Biochemist: The target is HybG, a hydrogenase maturation factor from Kluyvera ascorbata, and the binder is an antibody Fv.

Target sequence: MCIGVPGKIVAVGESIHEPAWVEINAIKRQINLSLVCENSPQELLGCWVLVHVGFAMSIIDEDEAGNIMEILKKISGEAIIP

Starting binder: VH: DVQLQESGPGLVKPSQSLSLTCSVTGYSITEGYGWNWIRQFPGNKLEWMGYIFFDGDTHYNPSLKNRVSITRDTSKNQFFLKLNSVTAEDTARYYCTRDYHKDDYWGQGTLVTVSA VL: DIVMTQSQKFMSTSVGDRVSITCKASQNVNKFLAWYQQKPGQSPKLLIYSANSRFTGVPDRFTGSGSGTDFTLTINNMKSEDLADYFCQQTFQNPQTFGAGTKLELK

Here is the predicted structure of the unmutated complex.
Amino acid sequence: MCIGVPGKIVAVGESIHEPAWVEINAIKRQINLSLVCENSPQELLGCWVLVHVGFAMSIIDEDEAGNIMEILKKISGEAIIP
Amino acid sequence: DVQLQESGPGLVKPSQSLSLTCSVTGYSITEGYGWNWIRQFPGNKLEWMGYIFFDGDTHYNPSLKNRVSITRDTSKNQFFLKLNSVTAEDTARYYCTRDYHKDDYWGQGTLVTVSA
Amino acid sequence: DIVMTQSQKFMSTSVGDRVSITCKASQNVNKFLAWYQQKPGQSPKLLIYSANSRFTGVPDRFTGSGSGTDFTLTINNMKSEDLADYFCQQTFQNPQTFGAGTKLELK
Repeated sequence: MCIGVPGKIVAVGESIHEPAWVEINAIKRQINLSLVCENSPQELLGCWVLVHVGFAMSIIDEDEAGNIMEILKKISGEAIIP
Repeated sequence: DVQLQESGPGLVKPSQSLSLTCSVTGYSITEGYGWNWIRQFPGNKLEWMGYIFFDGDTHYNPSLKNRVSITRDTSKNQFFLKLNSVTAEDTARYYCTRDYHKDDYWGQGTLVTVSA
Repeated sequence: DIVMTQSQKFMSTSVGDRVSITCKASQNVNKFLAWYQQKPGQSPKLLIYSANSRFTGVPDRFTGSGSGTDFTLTINNMKSEDLADYFCQQTFQNPQTFGAGTKLELK
């Protein structure tokens, strides 16, 4: 079980079956929201999430995102295990 | 189904601007993904130049940001590269691409030579 | 900028061999690493994304491994069609950067 990488949801489709987009270090990439979306993807717009293998694994707040990113920047290449 | 095709002049004189067009078919450049310019120098070195995201947001390689701009014409489904003040060191094959994470759409590339 | 180092520019190999191509990042890129294959006259083709995920249609003799700073592309049972240039790319932060490439050649 690896710690995810923090990202911010910057675009969503009308359903979880349409592409959604997360920004990690100013790079936008496609994300699957199925594990965290309970009602509609629009509720996730602007939220911070932990990203693992193209999935949003959990919703986190901005302070948690910052803390995790600082940890990730300090790790020299070993697997990240929570 | 998605295809990207580069076009533009193959020869540019030093100090002039290089202008290239990427024509996209099979997907709207405003509906998803990032739309990149990547170049490959003689000797095969690859350099990411920048992208325009489907919402219009742009990011450039800092080594080029004062010379490079990426724009688009959404009505023609095209995006553009402009590189100012070129030198012989800008001689390369220029590619346009979609997404650089888990997608693999590249144009054929177009050779641009900068020579007097 | 994150520097991606492929320490071997050329590798001599034979059909049937197991070949390992390495790529080292100057700082942590997590698993945001891709491998590309390029043959003469063609654009690069994606082989591996997210360090170890094979792109659609890529033969299972290609495997990617590693995370953080040290990455390996391994070709098991090398075939003549695998003779190409191989590039790594980090997509963890801008500017996205590529390794200088490794060319596989026949012995």

Where does it sit?

Structural biologist: Mainly on the target's strand and loop from Trp21 to Gln30, with Val5, Ala11 and the region around Ile75 at the edges. I number the heavy chain (HC) and light chain (LC) sequentially. None of these binders has been made or assayed, so every structure and outcome is a prediction.

Biochemist: Could HC Y100M boost affinity for the target?

Structural biologist: No, it is predicted to reduce binding. HC Tyr100, in CDR-H3, has no steady target contact, and the methionine variant cannot be placed reliably, so the contacts leave this loss unexplained.

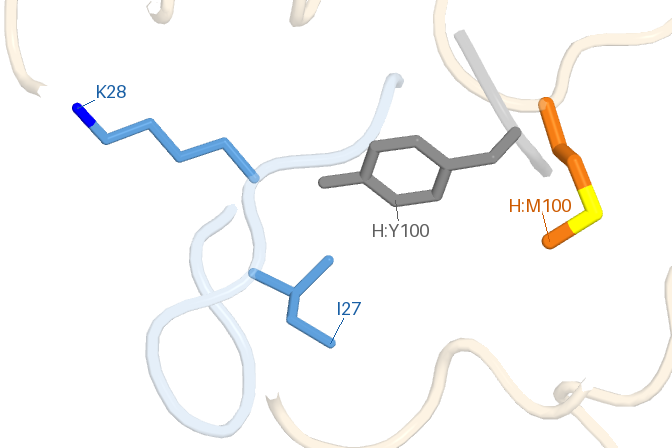
HC Y100M overlaid on the earlier pose, with the old side chain gray, the new one orange, and target Ile27 and Lys28 blue. In every panel, a dashed line is a polar contact in that particular model; the text follows the consensus of the predictions, so the two can differ.

Biochemist: Is binding gained or reduced with HC D57N/LC F92I?

Structural biologist: Sharply reduced, in the prediction, with no dependable pose. HC Asp57 in CDR-H2 forms a salt bridge with target Lys28, which neutral asparagine cannot keep. LC Phe92 in CDR-L3 hydrogen-bonds through its backbone to target Asn25, and a branched isoleucine might disturb that. Either mutation could be responsible.

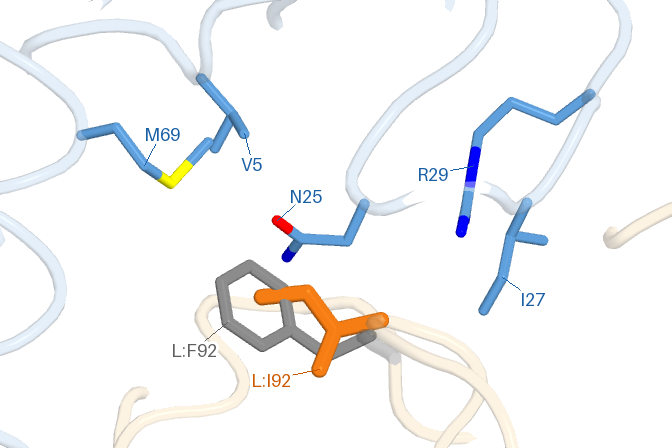
LC F92I overlaid on the earlier pose, near target Val5, Asn25 and Arg29.

Biochemist: What's the binding outcome of LC N94S?

Structural biologist: A predicted improvement, making this the current lead. LC Asn94 rests against target Ile27, whereas serine lies against Ala26 and makes a backbone-to-backbone hydrogen bond with Asn25. The smaller residue probably lets CDR-L3 settle closer. The gain comes despite losing the HC Tyr51 hydrogen bond to target Ala26 and the HC Asp55 salt bridge to Lys28.

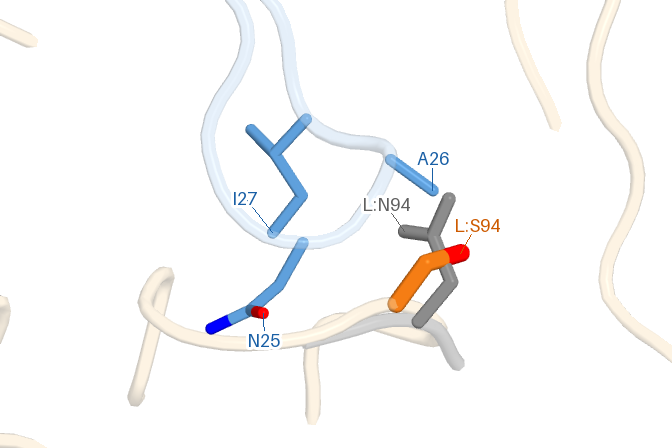
LC N94S beside target Asn25, Ala26 and Ile27.

Biochemist: Before I put HC D55N on the order sheet, does it hurt binding?

Structural biologist: Yes, predicted binding suffers badly, and the pose becomes uncertain. HC Asp55 now only grazes target Lys28, so direct contact explains little. Its negative charge may still attract the lysine, or help shape CDR-H2.

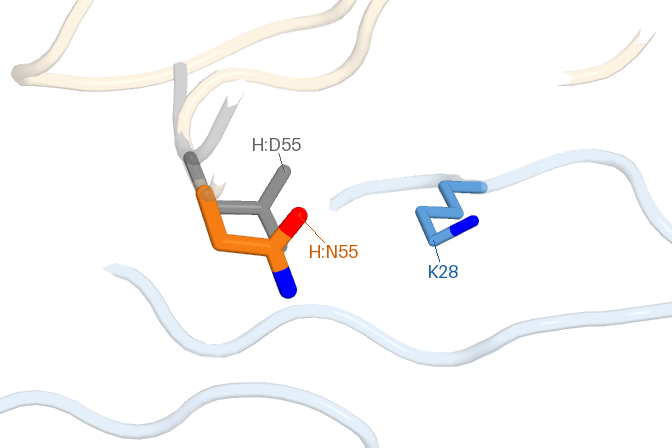
HC D55N beside target Lys28.

Biochemist: Following LC F32S/S94D, how does the binder compare with the current lead?

Structural biologist: It is predicted to bind far worse, with no trustworthy placement. LC Phe32 in CDR-L1 covers target Val5, Ile24 and Arg29, a surface serine is too small to span. Aspartate at LC 94 adds charge where serine fits closely against the target's loop. Their effects cannot be separated.

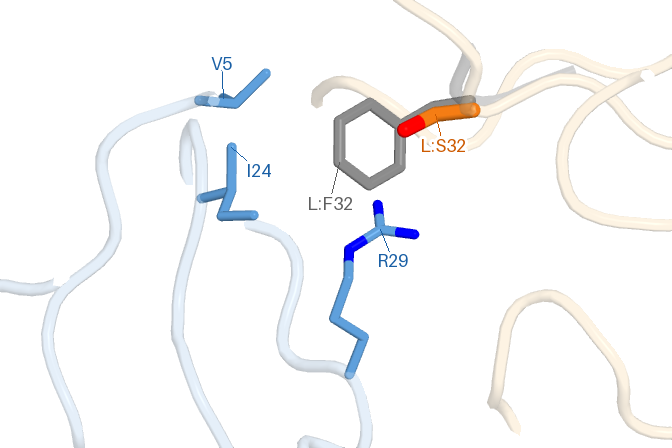
LC F32S overlaid on the earlier pose, facing target Val5, Ile24 and Arg29.

Biochemist: Could HC Y51D/LC Q27L strengthen binding?

Structural biologist: No, a steep drop is predicted. HC Tyr51 lightly brushes target Ala26, Ile27 and Lys28, and LC Gln27 just reaches Ser76. The variant has no reliable pose, and such faint contacts hardly explain why. Replacing a ring with a charge might unsettle CDR-H2.

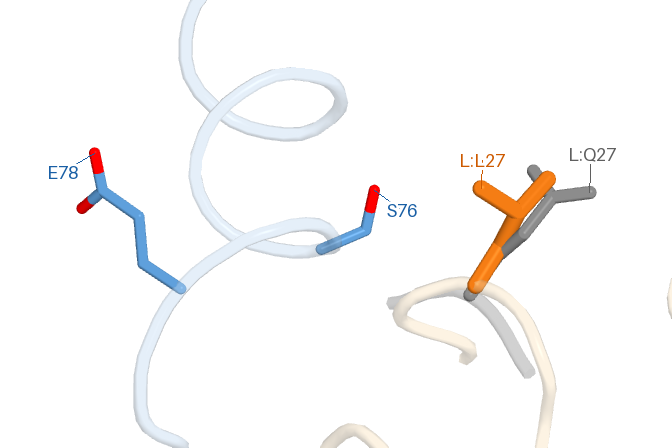
LC Q27L near target Ser76 and Glu78.

Biochemist: Do we gain or lose with HC Y51W/F53G?

Structural biologist: We lose heavily, the model suggests, and it finds no convincing complex. HC Phe53 lies against target Trp21 and Lys28, and glycine removes that nonpolar surface entirely. Tryptophan also adds bulk where HC Tyr51 skims the target. Both are plausible causes.

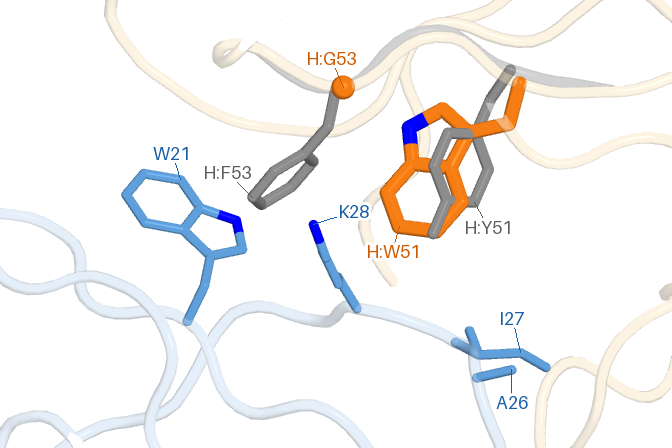
HC Y51W/F53G overlaid on the earlier pose, with target Trp21, Ala26, Ile27 and Lys28.

Biochemist: What comes of HC H101R?

Structural biologist: A large predicted reduction, leaving the pose unresolved. HC His101 in CDR-H3 sits at the fringe of target Arg29. Arginine would bring a longer, positively charged side chain toward it, so repulsion or crowding is a reasonable guess.

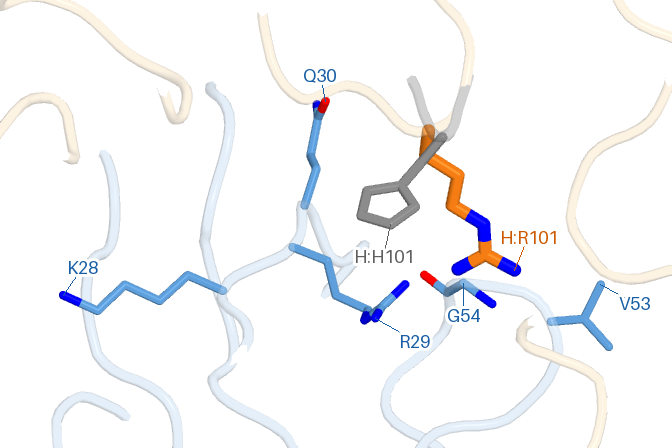
HC H101R near target Lys28, Arg29 and Gln30.

Biochemist: Would HC F54H/D99Q hurt binding?

Structural biologist: Yes, severely, according to the prediction, and no pose is credible. HC Phe54 nestles against target Ala11 and Trp21, a nonpolar patch that may suit histidine less. HC Asp99 has no stable target contact, but glutamine could alter CDR-H3, so I can't blame the histidine alone.

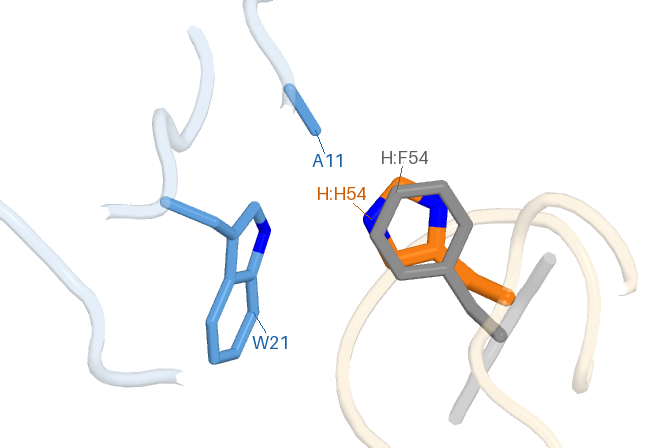
HC F54H beside target Ala11 and Trp21.

Biochemist: How does LC N28Y/F92V compare with the current lead?

Structural biologist: Its predicted binding is much weaker, and its placement is doubtful. LC Asn28 hydrogen-bonds to the backbone of target Leu72 and touches Ser76, an arrangement bulky tyrosine may not preserve. LC Phe92 now contacts Val5 as well as Asn25, and valine has less reach. Either change could matter.

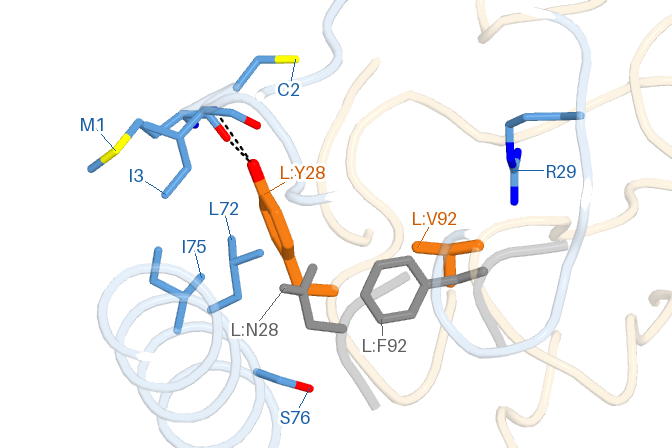
LC N28Y/F92V with target residues including Arg29, Leu72, Ile75 and Ser76.

Biochemist: Could HC Y100N raise affinity?

Structural biologist: Yes, it is predicted to, and it becomes the current lead. Where tyrosine has no steady partner, HC Asn100 hydrogen-bonds to target Gln30. Since methionine scores below tyrosine in the earlier design, removing the ring seems insufficient. A short polar amide probably has the reach and chemistry to pair with glutamine.

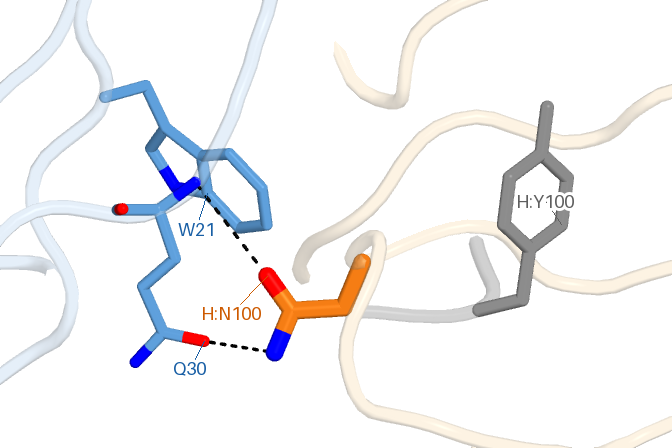
HC Y100N with target Trp21 and Gln30, the old binder overlaid on the new pose.

Biochemist: Is binding gained or reduced with HC Y33R/LC F92L?

Structural biologist: Greatly reduced, by prediction, with no settled pose. HC Tyr33 in CDR-H1 leans on target Trp21, and arginine trades that ring for a flexible, charged chain. Leucine may fit target Val5 less well than LC Phe92 does. Each replacement of Phe92 so far has a companion mutation, so its own role remains uncertain.

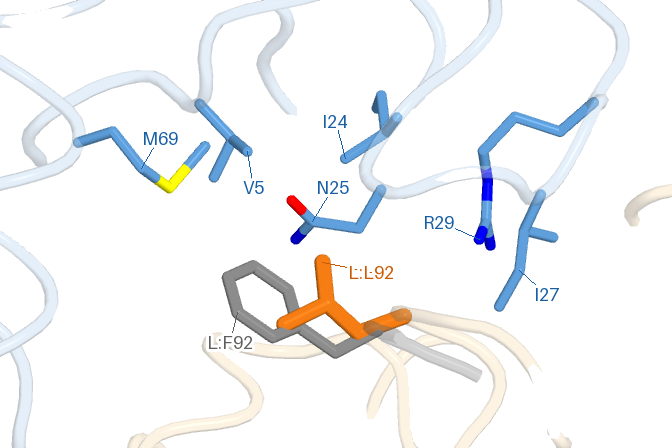
LC F92L overlaid on the earlier pose, near target Val5, Asn25 and Arg29.

Biochemist: What's the outcome of HC G34S?

Structural biologist: A large computed loss, without a believable pose. HC Gly34 makes no lasting target contact, so the interface offers no explanation. Glycine permits unusual backbone angles, and CDR-H1 in this sequence may struggle to accommodate a side chain there.

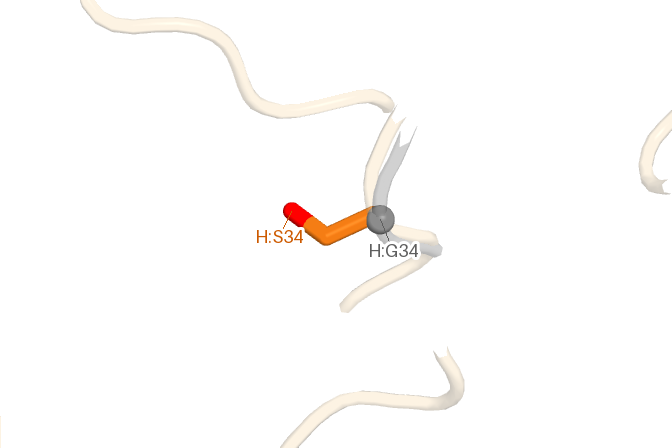
HC G34S overlaid on the earlier pose, with no target residue close enough to draw.

Biochemist: Before I order LC F32M, does it cost any binding?

Structural biologist: No, it is predicted to be essentially neutral, and the current lead stays. Methionine keeps phenylalanine's contacts with target Val5 and Arg29 but gives up Ile24. A long nonpolar side chain apparently does much of the ring's job.

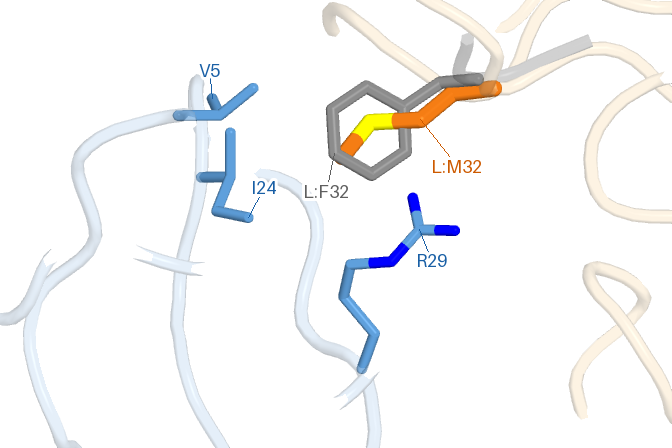
LC F32M facing target Val5, Ile24 and Arg29.

Biochemist: With HC D57N alone, how does the binder compare?

Structural biologist: It is expected to bind far worse than the current lead, and cannot be positioned with confidence. Asparagine is about aspartate's size but lacks the charge for the salt bridge to target Lys28. That points to the charge, and this mutation could account for the earlier loss when paired with LC F92I.

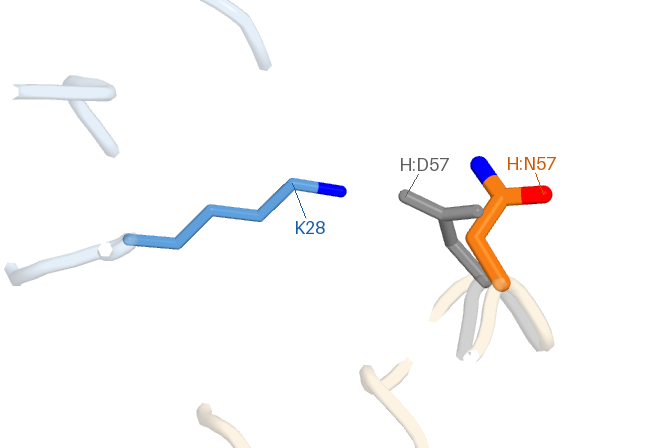
HC D57N overlaid on the earlier pose, beside target Lys28.

Biochemist: Could HC D99S/K102Y boost binding?

Structural biologist: Yes, the prediction improves, and both carry forward in the current lead. Neither original residue contacts the target steadily. HC Ser99 just grazes target Trp21, and HC Tyr102 still has no partner. However, HC Asn100 now rests on Trp21, while LC Phe92 leaves Val5. I suspect an indirect adjustment of CDR-H3, which I can't assign to either mutation.

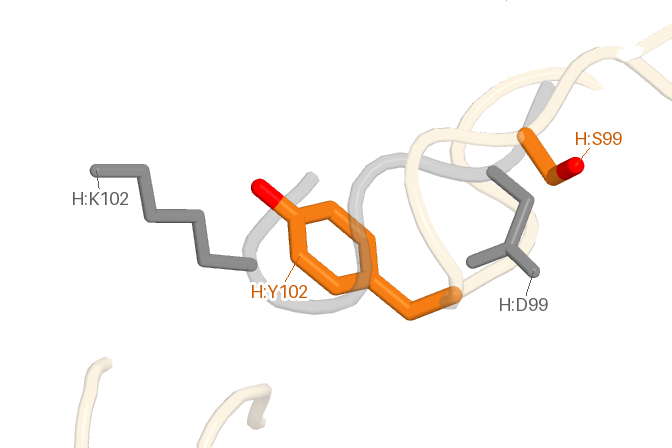
HC D99S/K102Y, with no target residue close enough to draw.

Biochemist: Do we gain or lose with HC F53Y/LC F32L?

Structural biologist: We lose, in the model. HC Tyr53 keeps phenylalanine's contact with target Lys28 and hydrogen-bonds to its backbone, but leaves Trp21. LC Leu32 scarcely reaches target Arg29, which phenylalanine lies against. The HC Tyr51 hydrogen bond and HC Asp55 salt bridge return, yet LC Ser94 slips off target Ala26, and HC Asp57 approaches the like charge of target Glu23. The added polar bonds apparently don't offset poorer packing and repulsion.

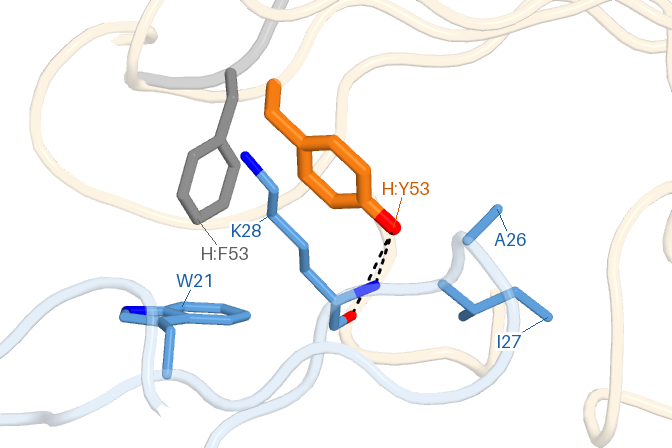
HC F53Y with target Trp21, Ala26, Ile27 and Lys28.

Biochemist: What's the binding outcome of HC G32S/G34S?

Structural biologist: A predicted improvement, so it becomes the current lead. HC Gly32 only skims target Trp21, while serine hydrogen-bonds to it. HC Ser34 lightly touches target Lys28, where glycine has no steady contact. HC Tyr51 regains its bond to the Ala26 backbone and rests on Lys28, and LC Phe92 returns to Val5. Given the predicted loss from G34S alone, context matters: Ser32 or the intervening CDR-H3 changes may accommodate it.

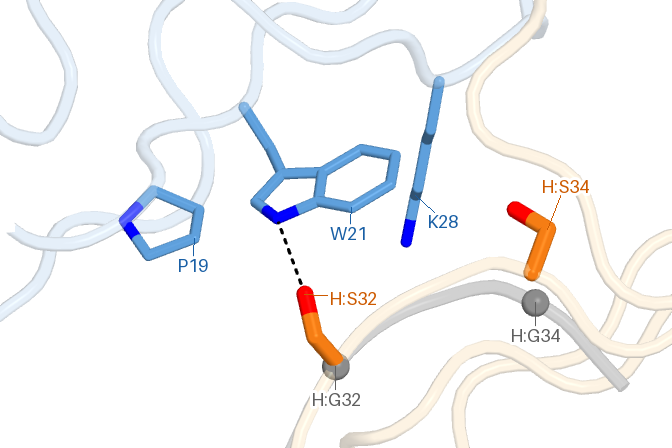
HC G32S/G34S near target Pro19, Trp21 and Lys28.

Biochemist: Which design is best overall?

Structural biologist: That one, combining HC G32S/G34S/D99S/Y100N/K102Y with LC N94S. It is predicted to bind far better than the start, although its modelled interface is only moderately certain.

Final binder: VH: DVQLQESGPGLVKPSQSLSLTCSVTGYSITESYSWNWIRQFPGNKLEWMGYIFFDGDTHYNPSLKNRVSITRDTSKNQFFLKLNSVTAEDTARYYCTRSNHYDDYWGQGTLVTVSA VL: DIVMTQSQKFMSTSVGDRVSITCKASQNVNKFLAWYQQKPGQSPKLLIYSANSRFTGVPDRFTGSGSGTDFTLTINNMKSEDLADYFCQQTFQSPQTFGAGTKLELK

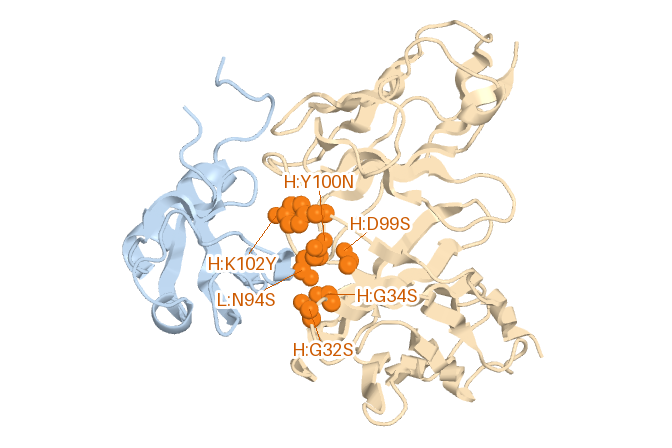
The whole final complex, with the target pale blue, the binder pale orange, and side chains differing from the start as orange spheres.

Biochemist: So what does this target want from a binder?

Structural biologist: Around target Trp21, the predictions favor aromatic rings at HC 33, 53 and 54, although these are only ever changed in pairs with other mutations. Beside Lys28 they favor aspartate at HC 57 and HC 55, with HC Tyr51 reaching the Ala26 backbone. Over Val5 and Arg29, LC 32 suits phenylalanine or methionine, with phenylalanine retained at LC 92.

They also favor small polar residues that make close hydrogen bonds: LC Ser94 with the Asn25 backbone, HC Asn100 with Gln30, and HC Ser32 with Trp21. Keep HC Ser32 with Ser34, and HC Ser99 with Tyr102, since their predicted gains come as pairs.

They disfavor neutralizing either CDR-H2 aspartate, arginine at HC 101 near target Arg29, methionine at HC 100, and HC G34S without its accompanying changes. Designs that strip the rings from the Trp21 patch also fare poorly in the predictions.